# A nanobody against a Georgenia Hpt domain-containing protein

A methionine, met by three side chains of the starting nanobody, marked the helical site studied here on an Hpt domain-containing protein from Georgenia. All structures and outcomes were computed, not measured, with each effect taken from a comparison of predicted complexes.

Target sequence: MLSELLQERTTVARIVHEVETSAGRAQVSEVLLDPAPLRALVDDLGLEVAQVFVQRFVHQLPFRVDQLRLAVRAGDAEREYDAAHSLASASSMVGARALSWIALDWATAAVTGRRTPGLAGLVRLRRVASETLAILGGDPS

Starting nanobody: QVQLQESGGGLVQAGGSLRLSCAVSGISLSYLWMYWYRQAPGKQRELVAIILDDGFTAYADSAKGRFTISRDNTKNTVYLQMDNLKPEDTAVYYCNANLGGVHYWGQGTQVTVSS

The predicted pose of the binder on its target:
Amino acid sequence: MLSELLQERTTVARIVHEVETSAGRAQVSEVLLDPAPLRALVDDLGLEVAQVFVQRFVHQLPFRVDQLRLAVRAGDAEREYDAAHSLASASSMVGARALSWIALDWATAAVTGRRTPGLAGLVRLRRVASETLAILGGDPS
Amino acid sequence: QVQLQESGGGLVQAGGSLRLSCAVSGISLSYLWMYWYRQAPGKQRELVAIILDDGFTAYADSAKGRFTISRDNTKNTVYLQMDNLKPEDTAVYYCNANLGGVHYWGQGTQVTVSS
């Protein structure tokens, strides 16, 4: 009986349920995660595929952040734009709102020739990435 | 500026095949998540297929086993191969890119499947 209470414990189902109901549960910041993209994935492709999308995002996020870091250290503006843009696209798909906004602003700065946030901006980015991972089922930092 | 241009639609008999193309300009396809949607008259736009920047693909139930999304990064182009077409597949097909919550759409290409 108790073990069966865990049957609906898939990461995506849990996230959508917790964000949408919020009452009586630990609050998930709507600044960090927008449930609408994940709900749309579930509606369009089913829960199992939506889980794969989240799992791939979580697995790849440290790599995407590191690619941006490497581009910044190299002083390679084109690589920096590409890495920021890739992070923004991946983040928007799973509803990682704060990450997608930071990455899009970063990409916009890079493509318009404005100064990007640089190494100092990576502190904020890594913090938001860690918080996002905690919500989506990554290890708590 | 990001622009998407679909082509390859047309009239085909049931059981036939079509290949749609989506040429992307203003941004490298290799960093985008790309989508095909369709909209039949009087219906809501529905997702057909997704391809991620790492090549992972997923399909709506109506497309599984019959449609294949792919890309060619050297041509900056995404494709939708549609096989065993049915009259129910008749729709305007749109490619889409989503970056930071902003959707970029092509103009659409008409696919008509006659019985």
């Amino acid at each position: 009986m108790l073990s069966e209470l865990l049957q609906e414990r898939t990461t995506v189902a849990r996230i959508v349920h917790e964000v949408e109901t919020s009452a009586g549960r630990a609050q998930v910041s709507e600044v960090l995660l927008d449930p609408a993209p994940l709900r749309a994935l579930v509606d369009d492709l089913g829960l199992e595929v939506a889980q794969v999308f989240v799992q791939r995002f979580v697995h790849q996020l440290p790599f995407r952040v590191d690619q941006l870091r490497l581009a910044v250290r190299a002083g390679d503006a084109e690589r920096e734009y590409d890495a920021a843009h890739s992070l923004a696209s991946a983040s928007s798909m799973v509803g990682a709102r704060a990450l997608s906004w930071i990455a899009l602003d970063w990409a916009t700065a890079a493509v318009t020739g404005r100064r990007t946030p640089g190494l100092a901006g990576l502190v904020r980015l890594r913090r938001v990435a860690s918080e996002t991972l905690a919500i989506l089922g990554g290890d708590p930092s | 500026q990001v622009q998407l241009q679909e082509s390859g639609g047309g009239l085909v008999q049931a059981g036939g095949s079509l290949r749609l193309s989506c040429a992307v300009s203003g941004i490298s396809l290799s960093y985008l998540w790309m989508y095909w949607y369709r909209q039949a008259p009087g219906k809501q736009r529905e997702l057909v297929a997704i391809i991620l920047d790492d090549g992972f693909t997923a399909y709506a139930d109506s497309a599984k086993g019959r449609f294949t999304i792919s890309r060619d990064n050297t041509k900056n182009t995404v494709y939708l191969q549609m096989d065993n077409l049915k009259p129910e597949d008749t729709a305007v097909y749109y490619c889409n890119a989503n970056l930071g919550g902003v959707h970029y759409w092509g103009q659409g290409t008409q696919v008509t499947v006659s019985s």

Residues were numbered sequentially along each chain, without an antibody numbering scheme. That methionine, M93, lay between two rather different parts of the target. On one side, the nanobody's CDR2 and framework covered L45, V52 and F53, bordered by R56 and R64. On the other, CDR1 and CDR3 reached D82, H85 and S89. Each step mutated the current lead, the best design up to that point, and was compared with it.

Step 1. The first mutation, Y31N, replaced a CDR1 tyrosine that hydrogen-bonded to the target's D82 and lay against D82 and S86. The modelled interaction got stronger, and the variant became the current lead. The asparagine only grazed those two residues, so the contacts did not account for the gain.

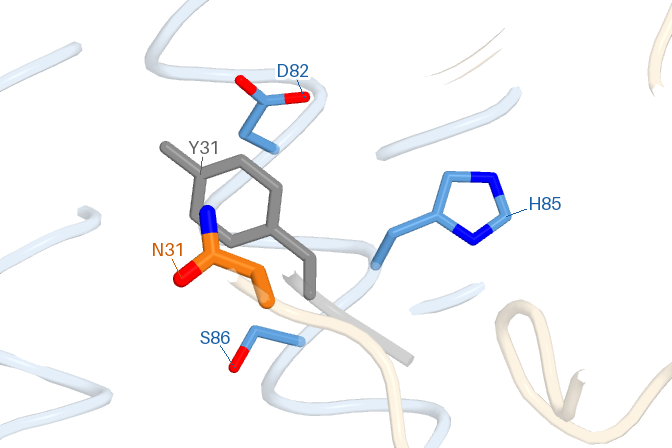
Y31N beside the target's D82, H85 and S86, with the old side chain in gray, the new one in orange and target residues in blue. The close-ups each come from a single predicted structure, whose polar contacts are dashed; a bond that most other predictions lack is treated as absent in the text.

Step 2. A58K put a long, charged side chain in CDR2, where alanine had rested on the target's F53. This made the modelled interaction far weaker, and the mutation was dropped. No reliable binding arrangement emerged. Lysine probably needed more room than this spot offered, and its charge would have been poorly suited to a nonpolar surface.

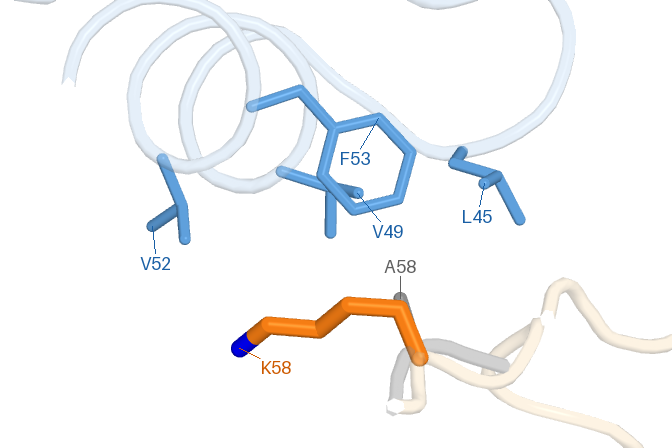
A58K with the target's L45, V49, V52 and F53.

Step 3. A58F exchanged the same alanine, still against the target's F53, for an aromatic ring. Again the modelled interaction was much weaker, and the complex could not be placed with confidence. Since a nonpolar replacement had fared like a charged one, size was the likelier problem. Alanine stayed.

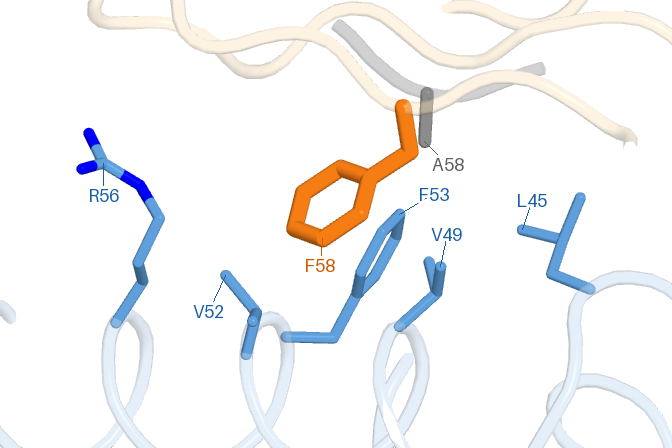
A58F with the target's L45, V49, V52, F53 and R56.

Step 4. I27A, D53G and A58Y were made together. In CDR1, I27 had brushed the target's Y81. In CDR2, D53 had formed a salt bridge with R64 and a hydrogen bond with S86, while A58 had touched F53. The modelled interaction weakened sharply, leaving no dependable pose, and none of the three was kept. Tyrosine fitted the pattern of bulky residues at position 58, but the other mutations could also have contributed.

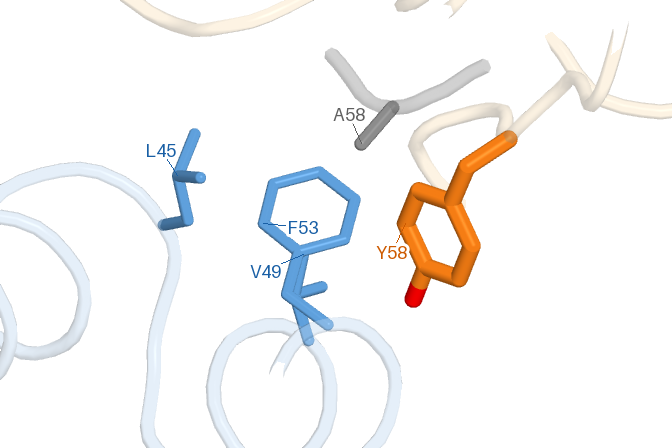
A58Y with the target's L45, V49 and F53.

Step 5. N98H altered a CDR3 asparagine that lay on the target's S89, hydrogen-bonded to it through the backbone and made another hydrogen bond to S92. A far weaker modelled interaction resulted, so asparagine was retained. Histidine leaned on S92 and M93 without either hydrogen bond, and the binder's W33 gained contact with the target's F53. The small amide apparently suited the two serines better than a rigid ring did.

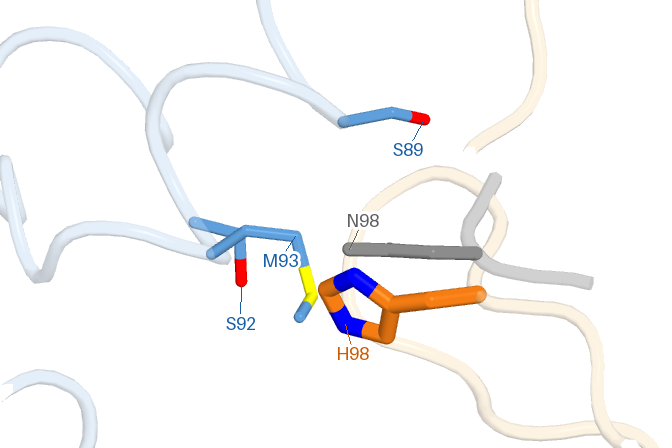
N98H with the target's S89, S92 and M93.

Step 6. D54W, G100Y and G101V enlarged three binder residues at once. D54 in CDR2 had made a salt bridge to the target's R56 and a hydrogen bond to Q60. In CDR3, the backbone of G100 had bonded to S89, and G101 had skimmed A88, S89 and S92. The modelled interaction became much weaker, with no trustworthy pose, and the set was discarded. The lost charge pair and crowding around CDR3 were both plausible causes, which this step could not separate.

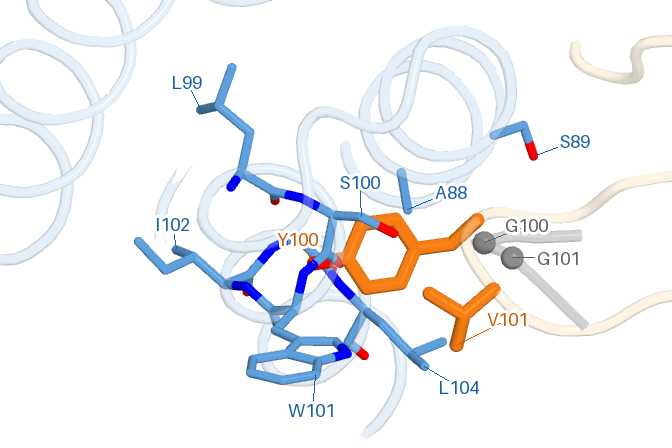
G100Y and G101V, laid onto the earlier design's pose, with the target's A88, S89 and L99 through L104.

Step 7. L99K introduced a positive charge at a CDR3 leucine that sat against the target's H85. The modelled interaction got weaker, and leucine remained. Lysine touched the same histidine, so the contacts gave no clear explanation. Its charge may have been costly to shield from water without an acidic partner.

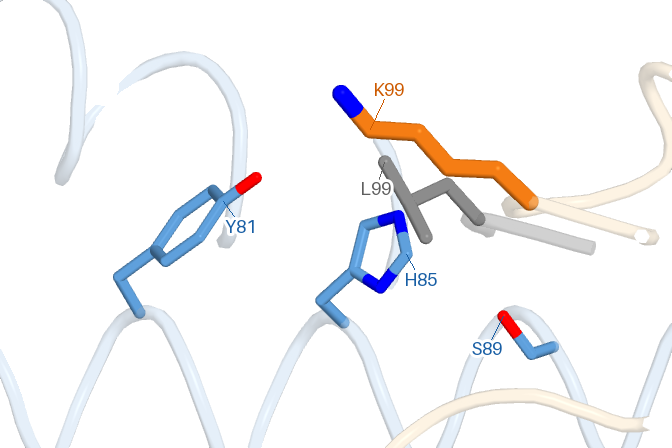
L99K with the target's Y81, H85 and S89.

Step 8. F56N replaced the CDR2 ring that covered the target's V52, F53 and R56 with a small amide. The modelled interaction was greatly weakened, no convincing pose was found, and the current lead stood. Phenylalanine can bury nonpolar neighbours while lying flat along an arginine, and asparagine was probably too short and polar to take over that role.

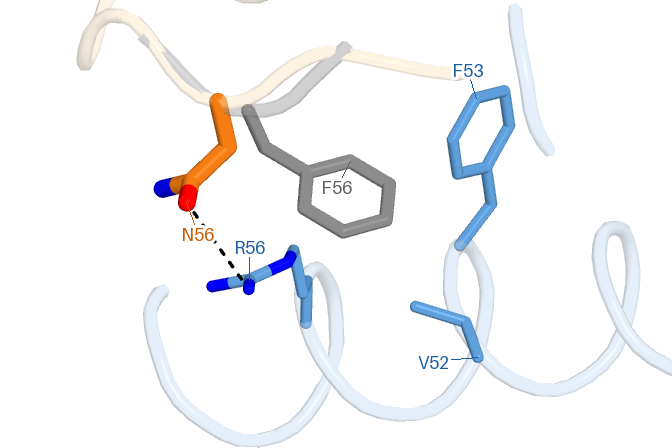
F56N with the target's V52, F53 and R56.

Step 9. G100D added an acidic side chain to the CDR3 glycine whose backbone bonded to the target's S89. The variant showed a far weaker modelled interaction and was set aside. Its position on the target was uncertain. A backbone held so close to a helix probably left little space for a side chain, least of all a charged one.

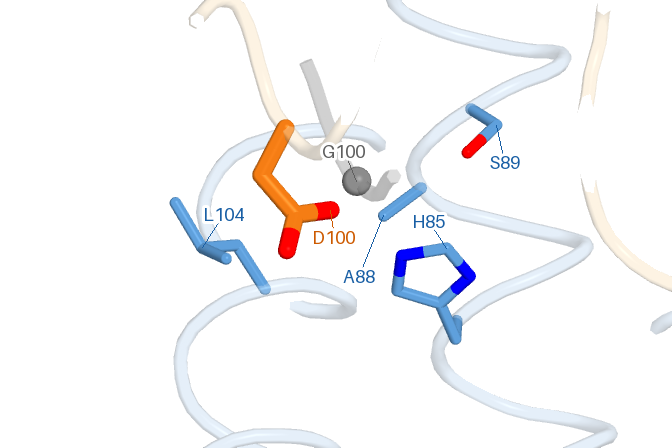
G100D with the target's H85, A88, S89 and L104.

Step 10. W33Y swapped one aromatic residue for another in CDR1, where tryptophan had lain over the target's A90 and M93. The modelled interaction grew stronger, and this variant took over as the current lead. Tyrosine kept both contacts and also settled against S89. The narrower ring may have fitted the helix more closely while still covering the methionine.

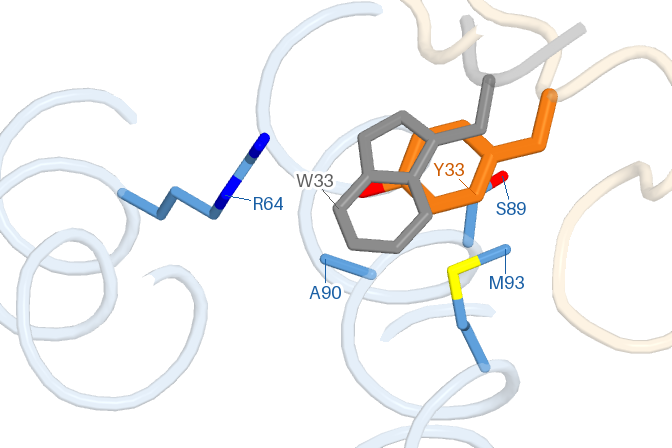
W33Y with the target's R64, S89, A90 and M93.

Step 11. I27S made a small polar residue of the CDR1 isoleucine that only just reached the target's Y81. The modelled interaction was essentially unchanged, and the mutation was not carried forward. Serine had no persistent contact with the target, while the binder's A58 picked up one with L45. Position 27 seemed to lie at the margin of the interface.

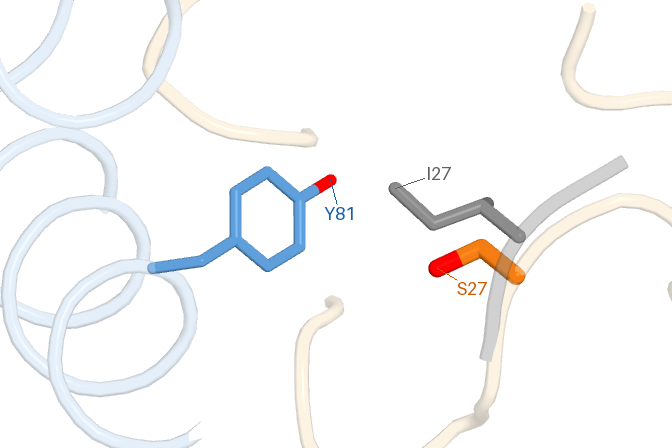
I27S with the target's Y81.

Step 12. N31I placed a branched hydrocarbon at the CDR1 asparagine, which in the current lead hydrogen-bonded to the target's D82. A stronger modelled interaction followed, making this the current lead. Isoleucine rested against D82 without a hydrogen bond, and the binder's N98 lost its bond to the target's S92. The contacts did not explain the improvement, though they suggested that position 31 did not require a polar link to D82.

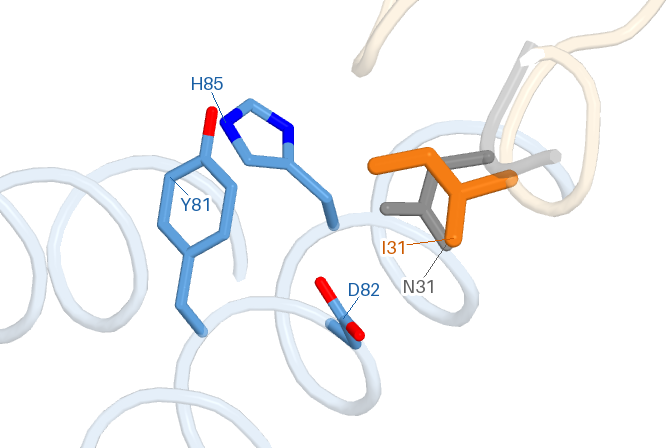
N31I with the target's Y81, D82 and H85.

Step 13. G100A added a single methyl group to the CDR3 glycine bonded through its backbone to the target's S89. The modelled interaction weakened, so glycine was kept. The hydrogen bond survived, and the loss was smaller than with aspartate. Both results were consistent with a tight space, or with a loop shape that glycine adopts most easily.

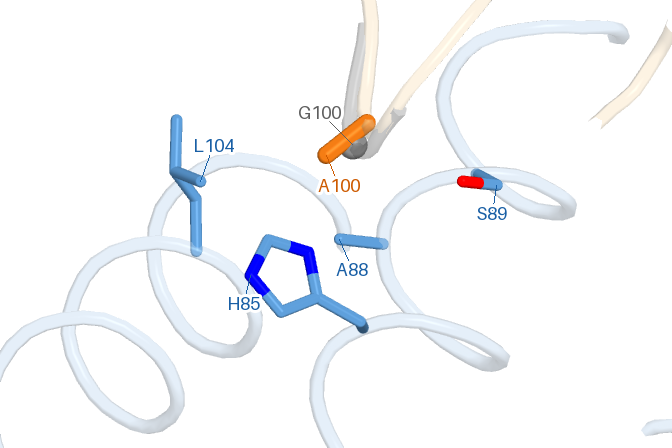
G100A with the target's H85, A88, S89 and L104.

Step 14. G101Q lengthened the next CDR3 glycine, which had only fleeting contact with the target's A88, S89 and S92. The modelled interaction came out weaker, and the current lead was unchanged. Glutamine hydrogen-bonded to the target's S100 and lay against its W101, while the binder's I50 gained contacts with F53 and M93. These additions did not explain a loss, but giving up glycine's flexibility may have strained the loop.

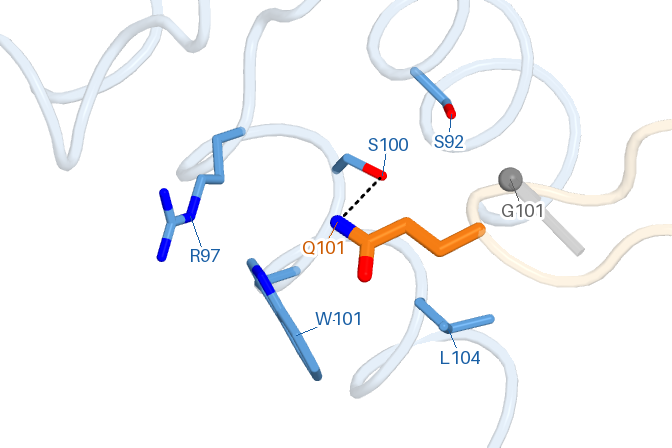
G101Q with the target's S92, R97, S100, W101 and L104.

Step 15. S28P, I31Y and L99N combined two CDR1 mutations with one in CDR3. S28 had no lasting target contact, I31 lay on the target's D82, and L99 lay on H85. The modelled interaction strengthened, and all three passed into the current lead. Proline stayed clear of the target. The restored tyrosine spread over Y81, D82 and H85 and hydrogen-bonded to D82, while N99 and the backbone of the binder's G100 both bonded to H85. This closer engagement of the histidine was a plausible reason, but no single mutation could be credited, especially as removing the same tyrosine had helped in step 1.

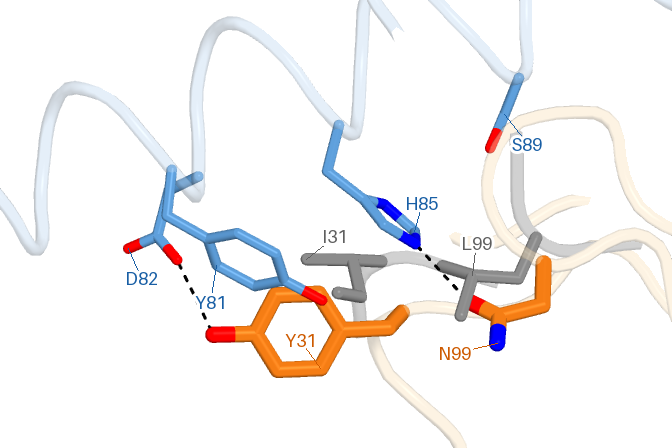
I31Y and L99N with the target's Y81, D82, H85 and S89.

Step 16. Y35F removed the hydroxyl from a CDR1 tyrosine that touched the target's M93. The modelled interaction stayed about as strong, and tyrosine was left in place. Phenylalanine held the same contact. Elsewhere in the binder, N98 regained its hydrogen bond to the target's S92, and L52 lost touch with M93. The ring, rather than the hydroxyl, appeared to be what met the methionine.

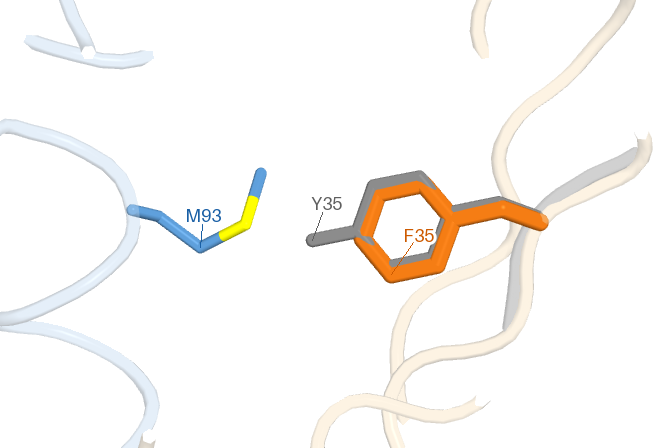
Y35F with the target's M93.

Step 17. D54L replaced the CDR2 aspartate paired with the target's R56 by an uncharged residue of similar size. The modelled interaction became far weaker, and aspartate was retained. Leucine merely grazed Q60, and a renewed hydrogen bond from the binder's N98 to the target's S92 did not compensate. Loss of the salt bridge was the likely cause, and it may also have contributed in step 6.

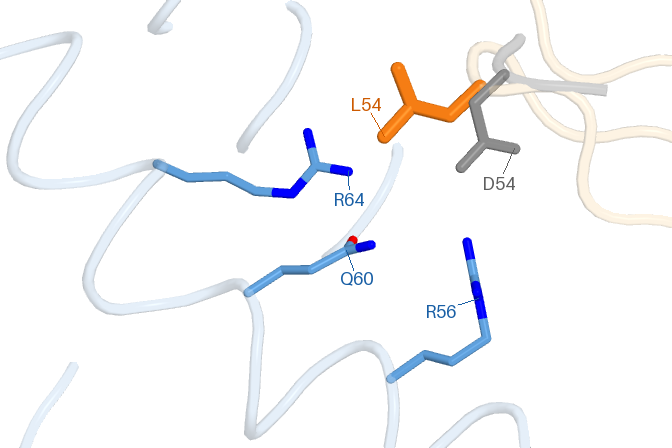
D54L with the target's R56, Q60 and R64.

Step 18. Y31F, Y33W and G100A were applied together. Y31 had covered the target's Y81, D82 and H85 with a hydrogen bond to D82, Y33 had lain on S89, A90 and M93, and the G100 backbone had bonded to H85 and S89. The modelled interaction was much weaker, and the set was rejected. F31 kept its packing but lost the hydrogen bond, and W33 no longer touched S89. A100 pressed on H85 and A88, keeping only the bond to S89. The binder's D54 gained a bond to the target's Q60, while L52 left M93. Tryptophan at 33 and alanine at 100 had each been less favorable in single comparisons, so the loss could not be assigned to the missing hydroxyl of Y31.

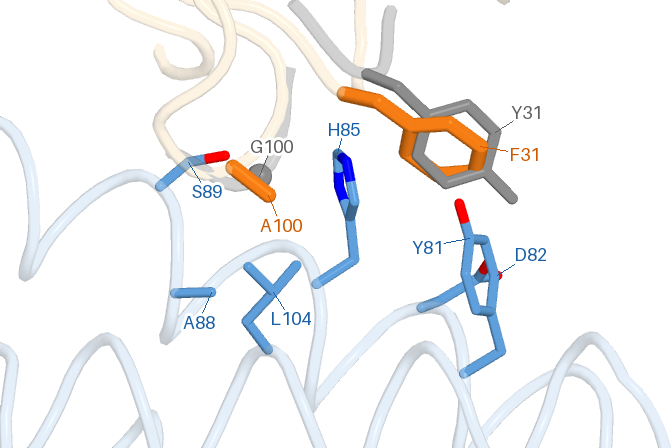
Y31F and G100A with the target's Y81, D82, H85, A88, S89 and L104.

The best design overall came from step 15. It carried S28P, W33Y and L99N, with position 31 back at its original tyrosine. Its interface was confidently predicted, and its modelled interaction was far stronger than that of the starting nanobody.

Final nanobody: QVQLQESGGGLVQAGGSLRLSCAVSGIPLSYLYMYWYRQAPGKQRELVAIILDDGFTAYADSAKGRFTISRDNTKNTVYLQMDNLKPEDTAVYYCNANNGGVHYWGQGTQVTVSS

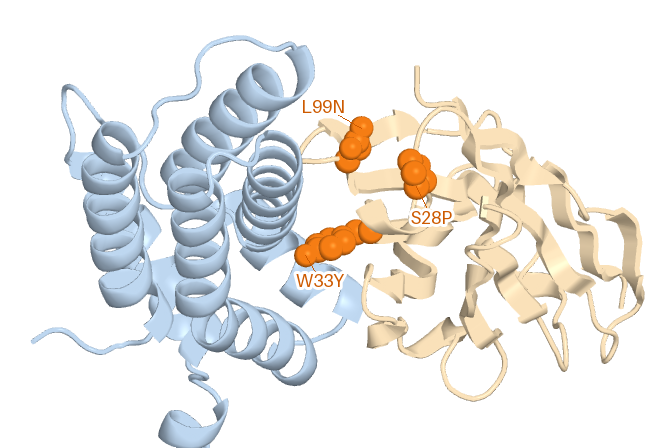
The whole final complex, with the target in pale blue, the binder in pale orange and side chains that differ from the start as orange spheres.

Against this target, the predictions favored nonpolar cover for L45, V52, F53 and M93, with polar partners at the edges. On the binder, that meant phenylalanine at 56 and a small alanine at 58 against the target's F53, supported by L47, I50 and L52, which were never varied. An aspartate at 54 was favored opposite the target's R56. Over M93, tyrosine did better than tryptophan at 33, and either tyrosine or phenylalanine served at 35.

Along the target's H85 to S92 stretch, the predictions favored asparagine at binder position 98 and glycines at 100 and 101. Y31 and N99 engaged D82 and H85, but were supported only as a group with P28. The mutations to avoid were those that put bulk at 58, histidine at 98, lysine at 99 or side chains on the two glycines, and those that removed the ring at 56 or the charge at 54.